# An antibody Fv against a Lentisphaerota nucleotidyltransferase

The binder covers a helical face and a neighboring strand of a nucleotidyltransferase family protein from a Lentisphaerota bacterium. This surface combines exposed phenylalanines, small polar side chains and acidic residues. All structures here are models, and the binding effects estimated from them have not been tested by experiment.

Target sequence: MKDKQQILSLFESNGGLLRRLGVMRIGLFGSVARGDATRDSDVDVLVEFTRAGHTFDNFNRLCDFLEANIGMNYDLITPQSLKPRVRQKVANEVQYAAFAG

Starting Fv: VH: QVQLVESGGGVVQPGGSLRLSCAASGFTFSKHFMHWVRQVPGKGLEWVAIIFRPHALKYYADSVQGRFTISRDNSKKTLFLRMNSLRAEDTAVYYCAKNDRDATAGPYWGQGTLVTVSS VL: DIQMTQSPSTLSASVGDRVTITCRASQGISNYLAWYQQKPGKAPKLLIYKASILQSGVPSRFSGSGSGTEFTLTITSLQPEDFATYYCQQYRFPFTFGQGTKVEIK

Structure prediction before any mutation:
């Protein structure tokens, strides 16, 4: 199971690539973000794209990046896809990567 | 040789439930968006739902929101549609479909499975 | 939802004819438009995606054009196997199909 800080560092180290994919913000939520992940837990990733970058192609390329770097046990969600109850729960626990400018 | 095979259709009373399955082969299932599309006999195509790779991001047509649930089991290479609170207007042939880089419903479609909602 | 309106609903044509089907979106969809052919008892077949790109294996007599809200499918020399129903699909979001255009033998 990948560690929260290791994954956030991965995102921070790849800020240039992520920006080229239209990523405005990317963070972790769920059990990995809370620190109670088990071996069977998925890595729950929240992504916000720019309007122009919110394409199926960029979504696919981000999935390819995640699979190559953190493996197959992940999920990728946008805030807009969440019901209000779930969005609020996610907002309370999400930890965003800090892109260097 | 992509193959998509739907099953689970049948006759059900209004208010009833069904679970459709789509068995997939010939591609890496977990890396693809999957769709359900339906066609009422004698009418046109209606998109029903999409599930993104790998499995949690989902969207539904307004006509089925809150009643239908799309899901996938990537280890079994199977797409599902659980249909609750069925209505006469849900009578249709239901197709599963795949595209990996775009959100078109094709080029790959199953043969379809018929759902009939009748009293 | 983005409404897709096809015209005509039914079209009578002869082998060899040039036929044109139009599809109008209720709001701009850029080039996120696909065309499908469907014959009775069969699943739809993708012909064109991104408004103008021919799917592999589709004959060159099929072409697509347009962007924004107005799109056209053209068959430059109608063949016997082209008598079918044609659908446009927008995939900008959400996903909607046009009501279909039936191309019948004259």
């Amino acid at each position: 199971m990948k560690d929260k800080q290791q994954i956030l560092s991965l995102f921070e180290s790849n800020g240039g690539l992520l920006r080229r994919l239209g990523v405005m913000r990317i963070g972790l939520f769920g059990s990995v973000a809370r620190g109670d992940a088990t071996r069977d837990s998925d890595v729950d990733v929240l992504v916000e794209f720019t309007r122009a970058g919110h394409t199926f192609d960029n979504f696919n390329r981000l999935c390819d990046f995640l699979e190559a770097n953190i493996g197959m046990n992940y999920d990728l969600i946008t805030p807009q896809s969440l019901k209000p109850r779930v969005r609020q729960k996610v907002a309370n626990e999400v930890q965003y990567a800090a892109f260097a400018g | 040789q992509v193959q998509l095979v739907e099953s689970g259709g049948g006759v059900v009373q209004p208010g009833g439930s069904l679970r459709l399955s789509c068995a997939a082969s010939g591609f890496t299932f977990s890396k693809h968006f999957m769709h359900w599309v339906r066609q009422v006999p004698g009418k046109g195509l209606e998109w029903v739902a999409i599930i993104f790779r790998p499995h949690a991001l989902k969207y539904y047509a307004d006509s089925v929101q809150g009643r239908f649930t799309i899901s996938r089991d990537n280890s079994k290479k199977t797409l599902f549609l659980r249909m609750n609170s069925l209505r006469a207007e849900d009578t249709a042939v239901y197709y599963c479909a795949k595209n990996d880089r775009d959100a078109t419903a094709g080029p790959y479609w199953g043969q379809g499975t018929l759902v009939t909602v009748s009293s | 939802d983005i409404q897709m309106t096809q015209s005509p609903s039914t079209l009578s044509a002869s082998v060899g004819d040039r036929v044109t089907i139009t599809c109008r979106a209720s709001q701009g969809i850029s080039n996120y438009l696909a065309w499908y052919q469907q014959k009775p008892g069969k699943a739809p077949k993708l012909l064109i995606y991104k408004a103008s790109i021919l799917q592999s294996g589709v004959p060159s007599r099929f072409s697509g054009s347009g962007s924004g809200t107005e799109f056209t499918l053209t068959i430059t020399s109608l063949q016997p196997e082209d008598f079918a129903t044609y659908y446009c699909q927008q995939y900008r979001f959400p996903f909607t199909f046009g009501q279909g255009t039936k191309v019948e033998i004259k």

Numbering runs sequentially along each chain. Each candidate is built on and compared with the current lead, initially the starting Fv.

## CDR-H2 and the acidic residues

Heavy-chain H55 hydrogen-bonds to target D42 and rests against D75. What does the replacement H55R do?

Prediction: Predicted affinity increases, and this candidate becomes the current lead. Arginine forms salt bridges with target D42 and D75, while heavy-chain A56 loses its backbone hydrogen bond to D75. A flexible side chain may fit here better than the histidine ring, though charge need not be the cause.

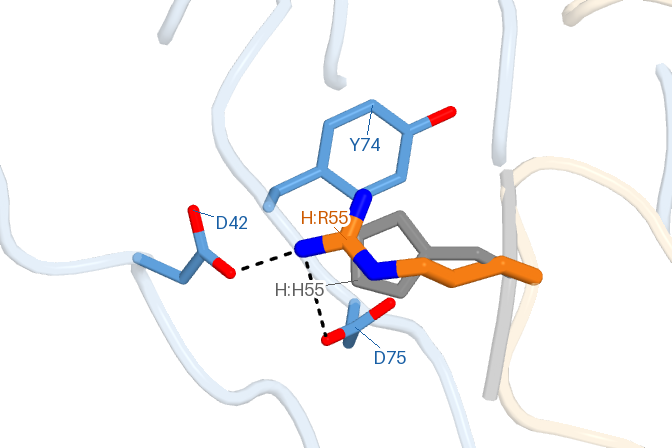
Heavy-chain H55R is shown near target D42, Y74 and D75, with the old side chain gray, the new one orange and target residues blue. The close-ups each come from a single predicted structure, whose polar contacts are dashed; the text goes by what most predictions agree on, which may be fewer bonds.

Heavy-chain R53 hydrogen-bonds to target N60, lies against C63 and forms salt bridges with D64 and E67. How does R53M fare?

Prediction: Predicted affinity decreases sharply, and the complex cannot be modeled reliably. Methionine keeps much of the length but lacks the charged, hydrogen-bonding tip that probably anchors this loop.

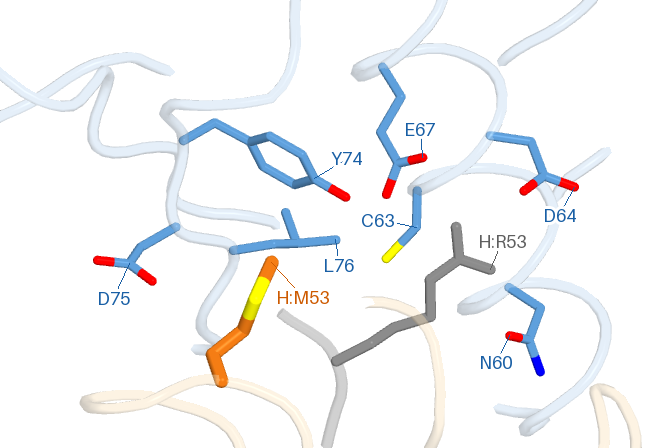
Heavy-chain R53M, overlaid on the earlier pose, is shown near target N60, C63, D64 and E67.

## The CDR3 loops

Light-chain P94, in CDR-L3, has no consistent contact with the target. What follows from P94Y?

Prediction: There is a large decrease in predicted affinity. Tyrosine makes no lasting contact either, so contacts do not explain the result. Proline may shape the loop that presents light-chain F95 to target F56.

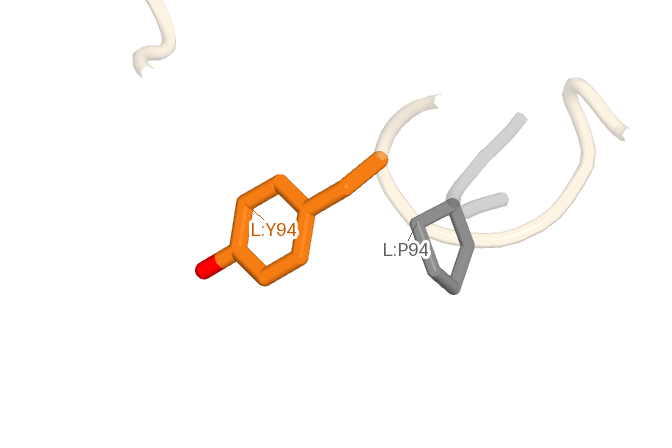
Light-chain P94Y is shown with no target residue close enough to draw.

Heavy-chain R101, in CDR-H3, makes a backbone hydrogen bond with target N60 and a salt bridge with D64. What is the effect of R101Y?

Prediction: Predicted affinity decreases. Tyrosine only leans on N60. Heavy-chain K31 also loses its salt bridge to target E67, although light-chain K50 gains one to target D57. Removing positive charge beside an acidic helix may contribute.

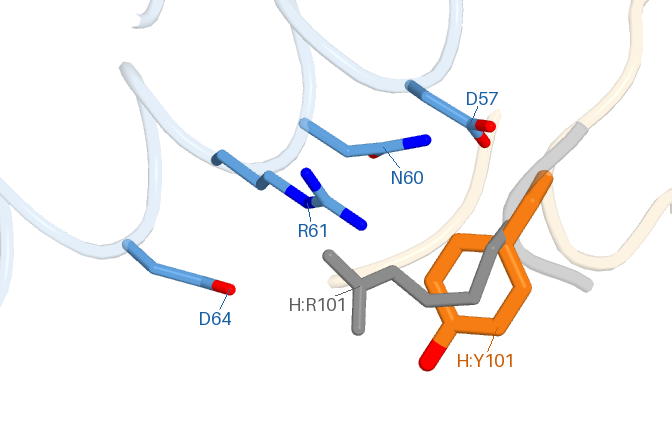
Heavy-chain R101Y is shown with target D57, N60, R61 and D64.

Heavy-chain A103 sits against target F56. What happens with A103P?

Prediction: Predicted affinity is essentially unchanged, and the current lead stays. Proline keeps the F56 contact, and light-chain K50 pairs with target D57. Either compact nonpolar residue seems to fit.

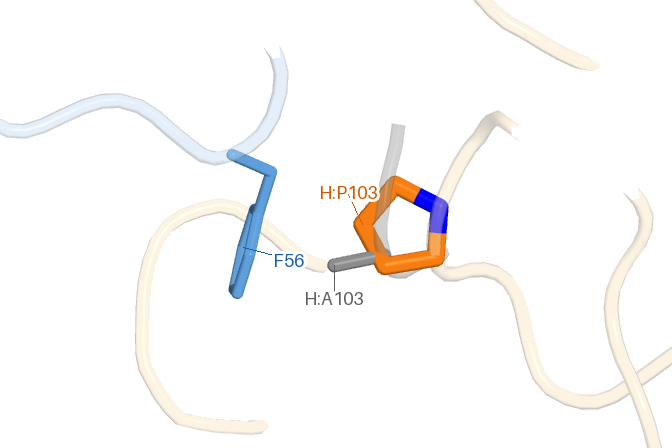
Heavy-chain A103P is shown beside target F56.

## Around the target's phenylalanines

Heavy-chain F33, in CDR-H1, nestles against target F56, F59 and N60. How does F33L compare?

Prediction: Predicted affinity decreases steeply. Leucine only grazes F56 and N60. Heavy-chain P54 gains contact with target D75, but salt bridges to E67 and D75 disappear. The phenyl ring probably fills this space in a way leucine cannot.

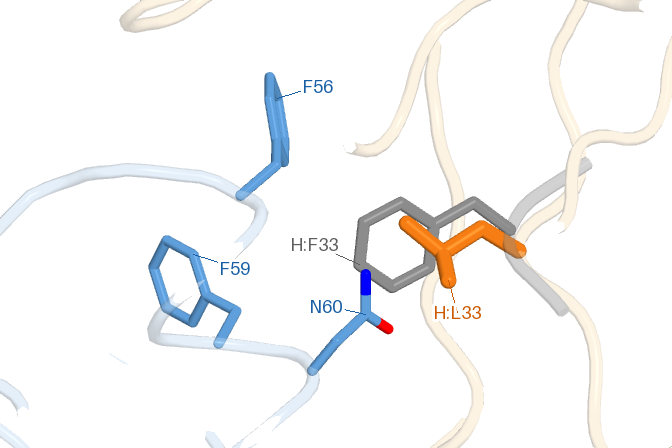
Heavy-chain F33L is shown with target F56, F59 and N60.

Heavy-chain I50, at the base of CDR-H2, just brushes target F56. What does I50E bring?

Prediction: The decrease in predicted affinity is large, and no dependable binding pose emerges. A carboxylate is probably costly to bury beside an aromatic patch, especially on an acidic target.

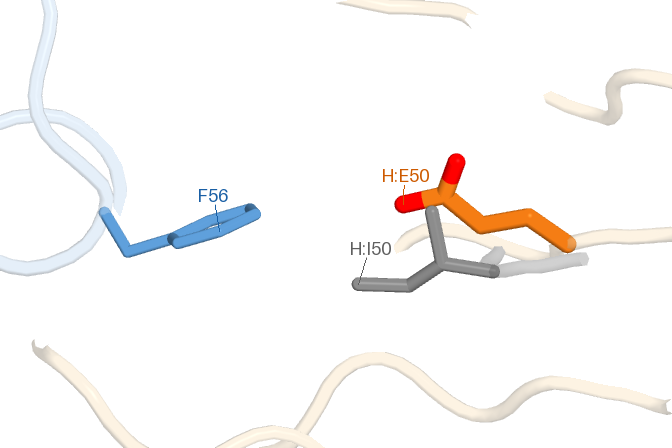
Heavy-chain I50E is shown near target F56.

Heavy-chain L57, in CDR-H2, rests on target F59. What results from L57Q?

Prediction: Predicted affinity increases, making this the current lead. Glutamine keeps F59, reaches target I77, and hydrogen-bonds to S81 and to both the side chain and backbone of T78. Its amide likely suits this polar border, even though heavy-chain R101 loses its bonds to target N60 and D64.

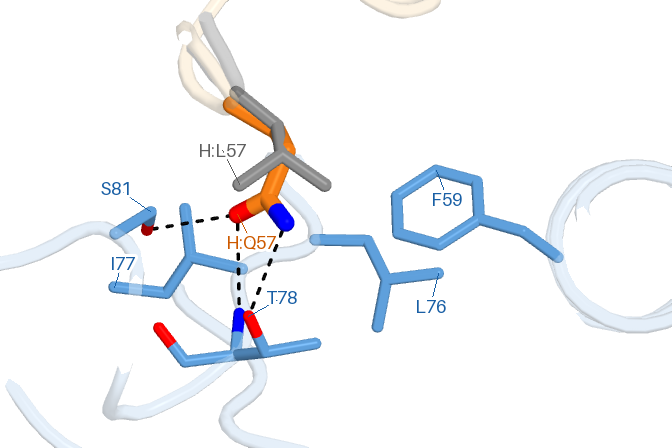
Heavy-chain L57Q is shown with target F59, I77, T78 and S81.

Heavy-chain F33 still contacts target F56, F59 and N60. What about F33W?

Prediction: Predicted affinity decreases markedly. Tryptophan keeps both phenylalanine contacts and hydrogen-bonds to N60, but its neighbors suffer: heavy-chain F52 loses target F56, R55 loses its bridge to D75, and Q57 no longer lies against T78. With leucine also disfavored, the site appears sized for phenylalanine.

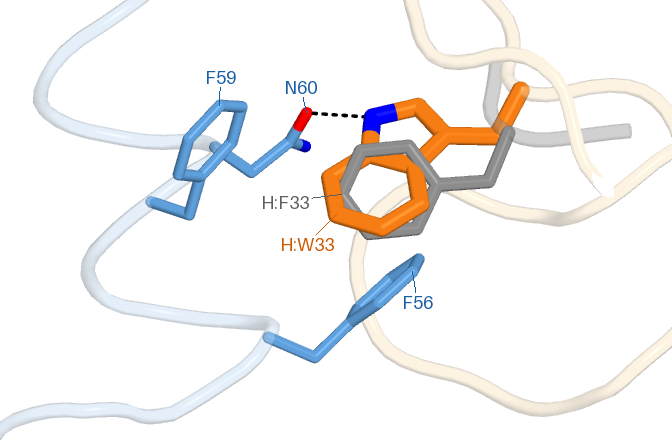
Heavy-chain F33W is shown with target F56, F59 and N60.

## Across the binding loops

Heavy-chain K31, in CDR-H1, now makes only glancing contact with target N60 and E67. What does K31R do?

Prediction: Predicted affinity holds about level, so the replacement is not kept. Arginine forms a salt bridge with E67, and heavy-chain R101 regains its backbone bond to target N60. An ion pair at the rim may add little because water competes for both charges.

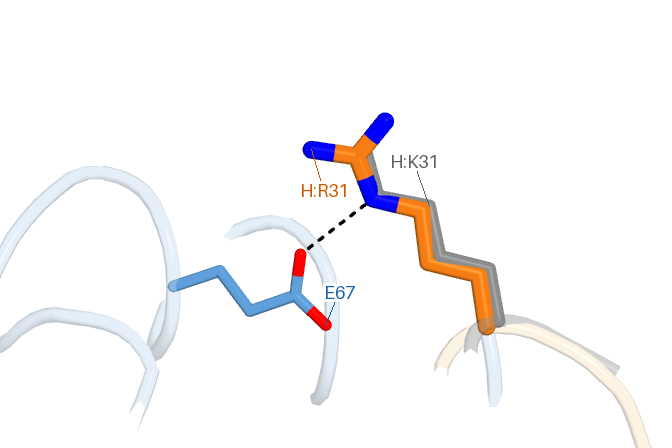
Heavy-chain K31R is shown beside target E67.

Heavy-chain D102, in CDR-H3, makes no persistent target contact. How does D102P fare?

Prediction: A large decrease in predicted affinity follows. Proline comes only marginally into contact with target D57, which does not explain the loss. Its ring may force an unsuitable loop shape.

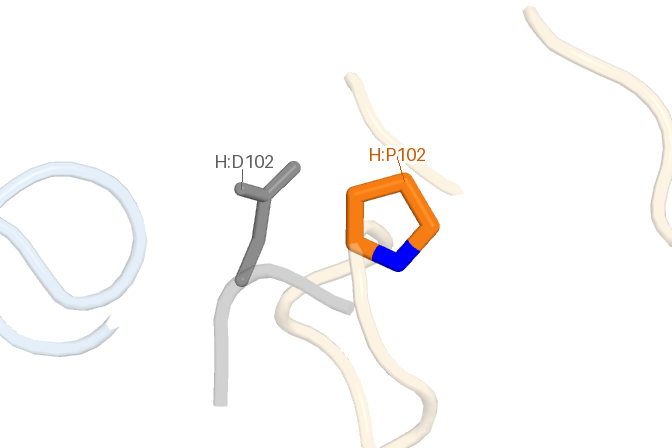
Heavy-chain D102P is shown with the old binder overlaid on the new pose and no target residue close enough to draw.

Heavy-chain K31 skims target N60 and E67, heavy-chain A56 touches target D75 and bonds to it through the backbone, and light-chain P94 has no regular contact. What happens when heavy-chain K31R and A56S are combined with light-chain P94Y?

Prediction: Predicted affinity decreases sharply. R31 pairs with target E67, S56 hydrogen-bonds to D75, and Y94 grazes F56. Heavy-chain P54 gains contacts, while R55 loses its bridge to target D75 and Q57 its packing against T78. P94Y is the likeliest cause given its effect alone, though this candidate cannot separate the replacements.

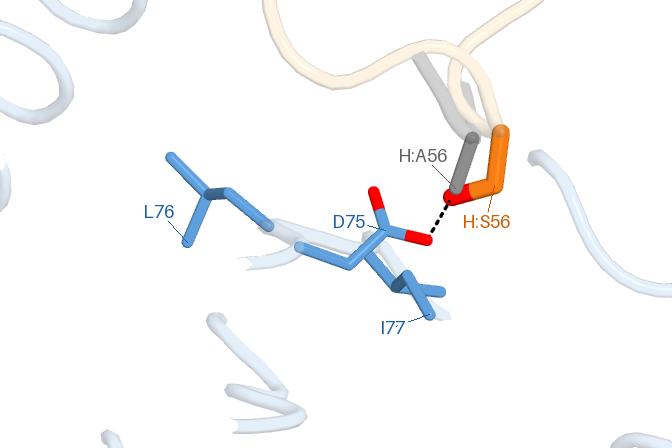
Heavy-chain A56S is shown with target D75, L76 and I77.

Heavy-chain F52, in CDR-H2, lies against target F56 and F59, while heavy-chain K31 and A56 have the contacts just described. What do K31R, F52L and A56S do together?

Prediction: Predicted affinity increases, and all three pass into the current lead. R31 pairs with target E67 and touches M72, L52 keeps both phenylalanine contacts, and S56 bonds to D75 through backbone and side chain. Heavy-chain Y59 trades a hydrogen bond to target T78 for contact with F56. The serine hydroxyl or the smaller leucine may help, but neither is tested alone.

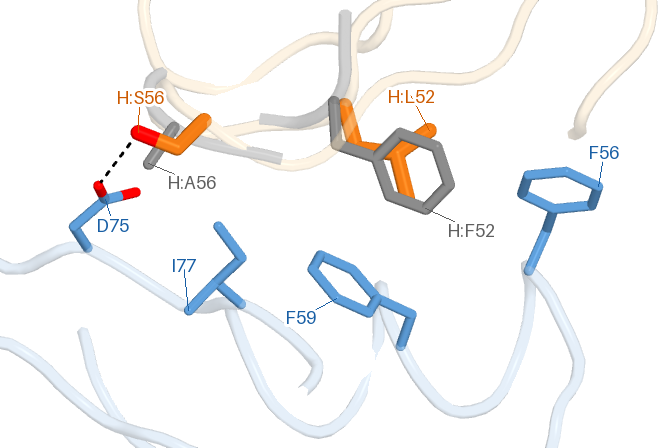
Heavy-chain F52L and A56S are shown with target F56, F59, D75 and I77.

## Positive charges facing the target

Heavy-chain R55 now forms a salt bridge with target D42. What is the effect of R55L?

Prediction: Little changes in predicted affinity, and arginine stays. Leucine gives up the bridge and settles against target D75. Packing apparently serves as well as charge here, so the earlier gain may partly reflect removing histidine.

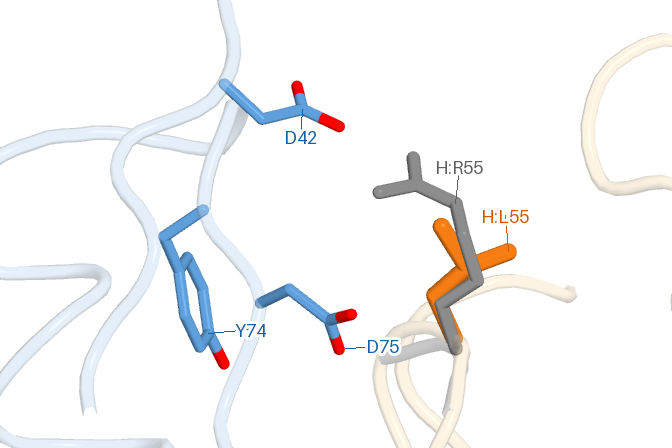
Heavy-chain R55L is shown with target D42, Y74 and D75.

Heavy-chain R31 pairs with target E67 and touches M72. What does the reversal R31K do?

Prediction: Predicted affinity remains much the same, and R31 is retained. Lysine keeps M72 but loses the salt bridge. This suggests that the combined gain came mainly from F52L, A56S or both.

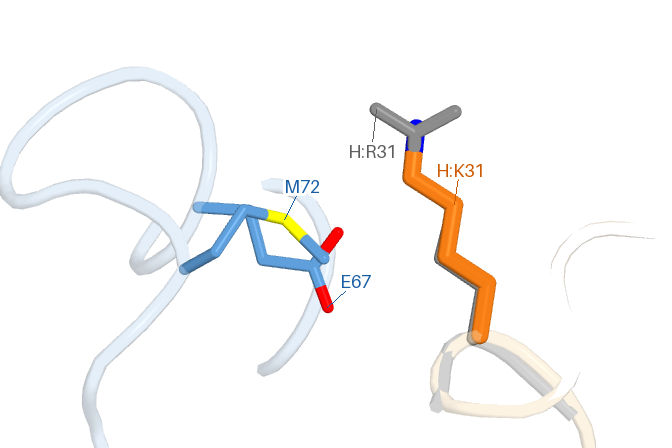
Heavy-chain R31K is shown with target E67 and M72.

Heavy-chain R53 bonds to the side chain and backbone of target N60, touches C63, and pairs with D64 and E67. How does R53K compare?

Prediction: Predicted affinity decreases greatly. Lysine keeps C63, D64 and the N60 side chain but loses E67 and the N60 backbone bond. Taken with the methionine result, this implies that the site needs arginine's broad guanidinium group as well as its charge.

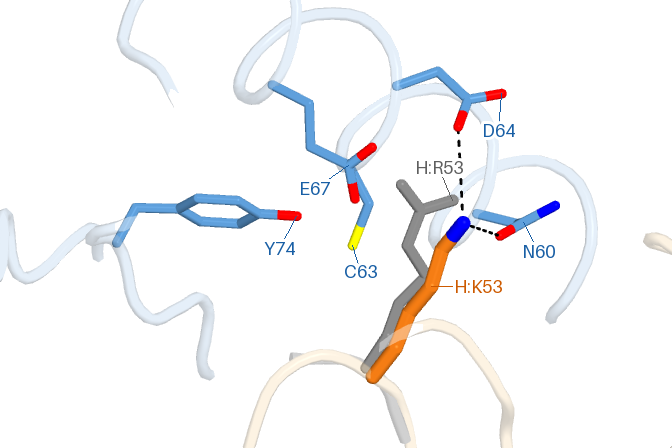
Heavy-chain R53K is shown with target N60, C63, D64 and E67.

## What this target wants from a binder

The best design carries heavy-chain K31R, F52L, H55R, A56S and L57Q. Its interface is modeled with confidence, and its predicted affinity is far above that of the starting Fv.

Final Fv: VH: QVQLVESGGGVVQPGGSLRLSCAASGFTFSRHFMHWVRQVPGKGLEWVAIILRPRSQKYYADSVQGRFTISRDNSKKTLFLRMNSLRAEDTAVYYCAKNDRDATAGPYWGQGTLVTVSS VL: DIQMTQSPSTLSASVGDRVTITCRASQGISNYLAWYQQKPGKAPKLLIYKASILQSGVPSRFSGSGSGTEFTLTITSLQPEDFATYYCQQYRFPFTFGQGTKVEIK

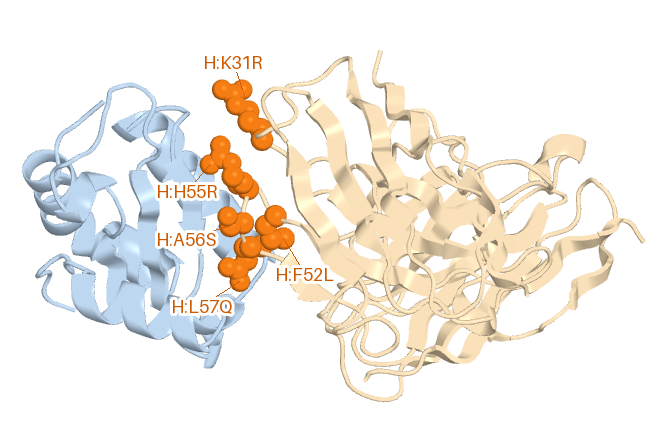
The whole final complex is shown with the target pale blue, the binder pale orange and the changed side chains as orange spheres.

The predictions favor a closely fitted nonpolar cover over target F56 and F59, built on heavy-chain F33 with help from L52, Y59, A103 and light-chain F93 and F95. They favor arginine at heavy-chain 53 to engage target N60, D64 and E67 together, and glutamine at heavy-chain 57 to bond with target T78 and S81. Heavy-chain S56 complements target D75, although its benefit is seen only in combination.

The rim is more permissive: heavy-chain 31 accepts lysine or arginine, 55 arginine or leucine, and 103 alanine or proline. The predictions argue against resizing heavy-chain F33, replacing R53 even with lysine, or putting an acid at heavy-chain 50. They also disfavor tyrosine at heavy-chain 101, and the loop replacements heavy-chain D102P and light-chain P94Y, even though those last two positions hardly meet the target.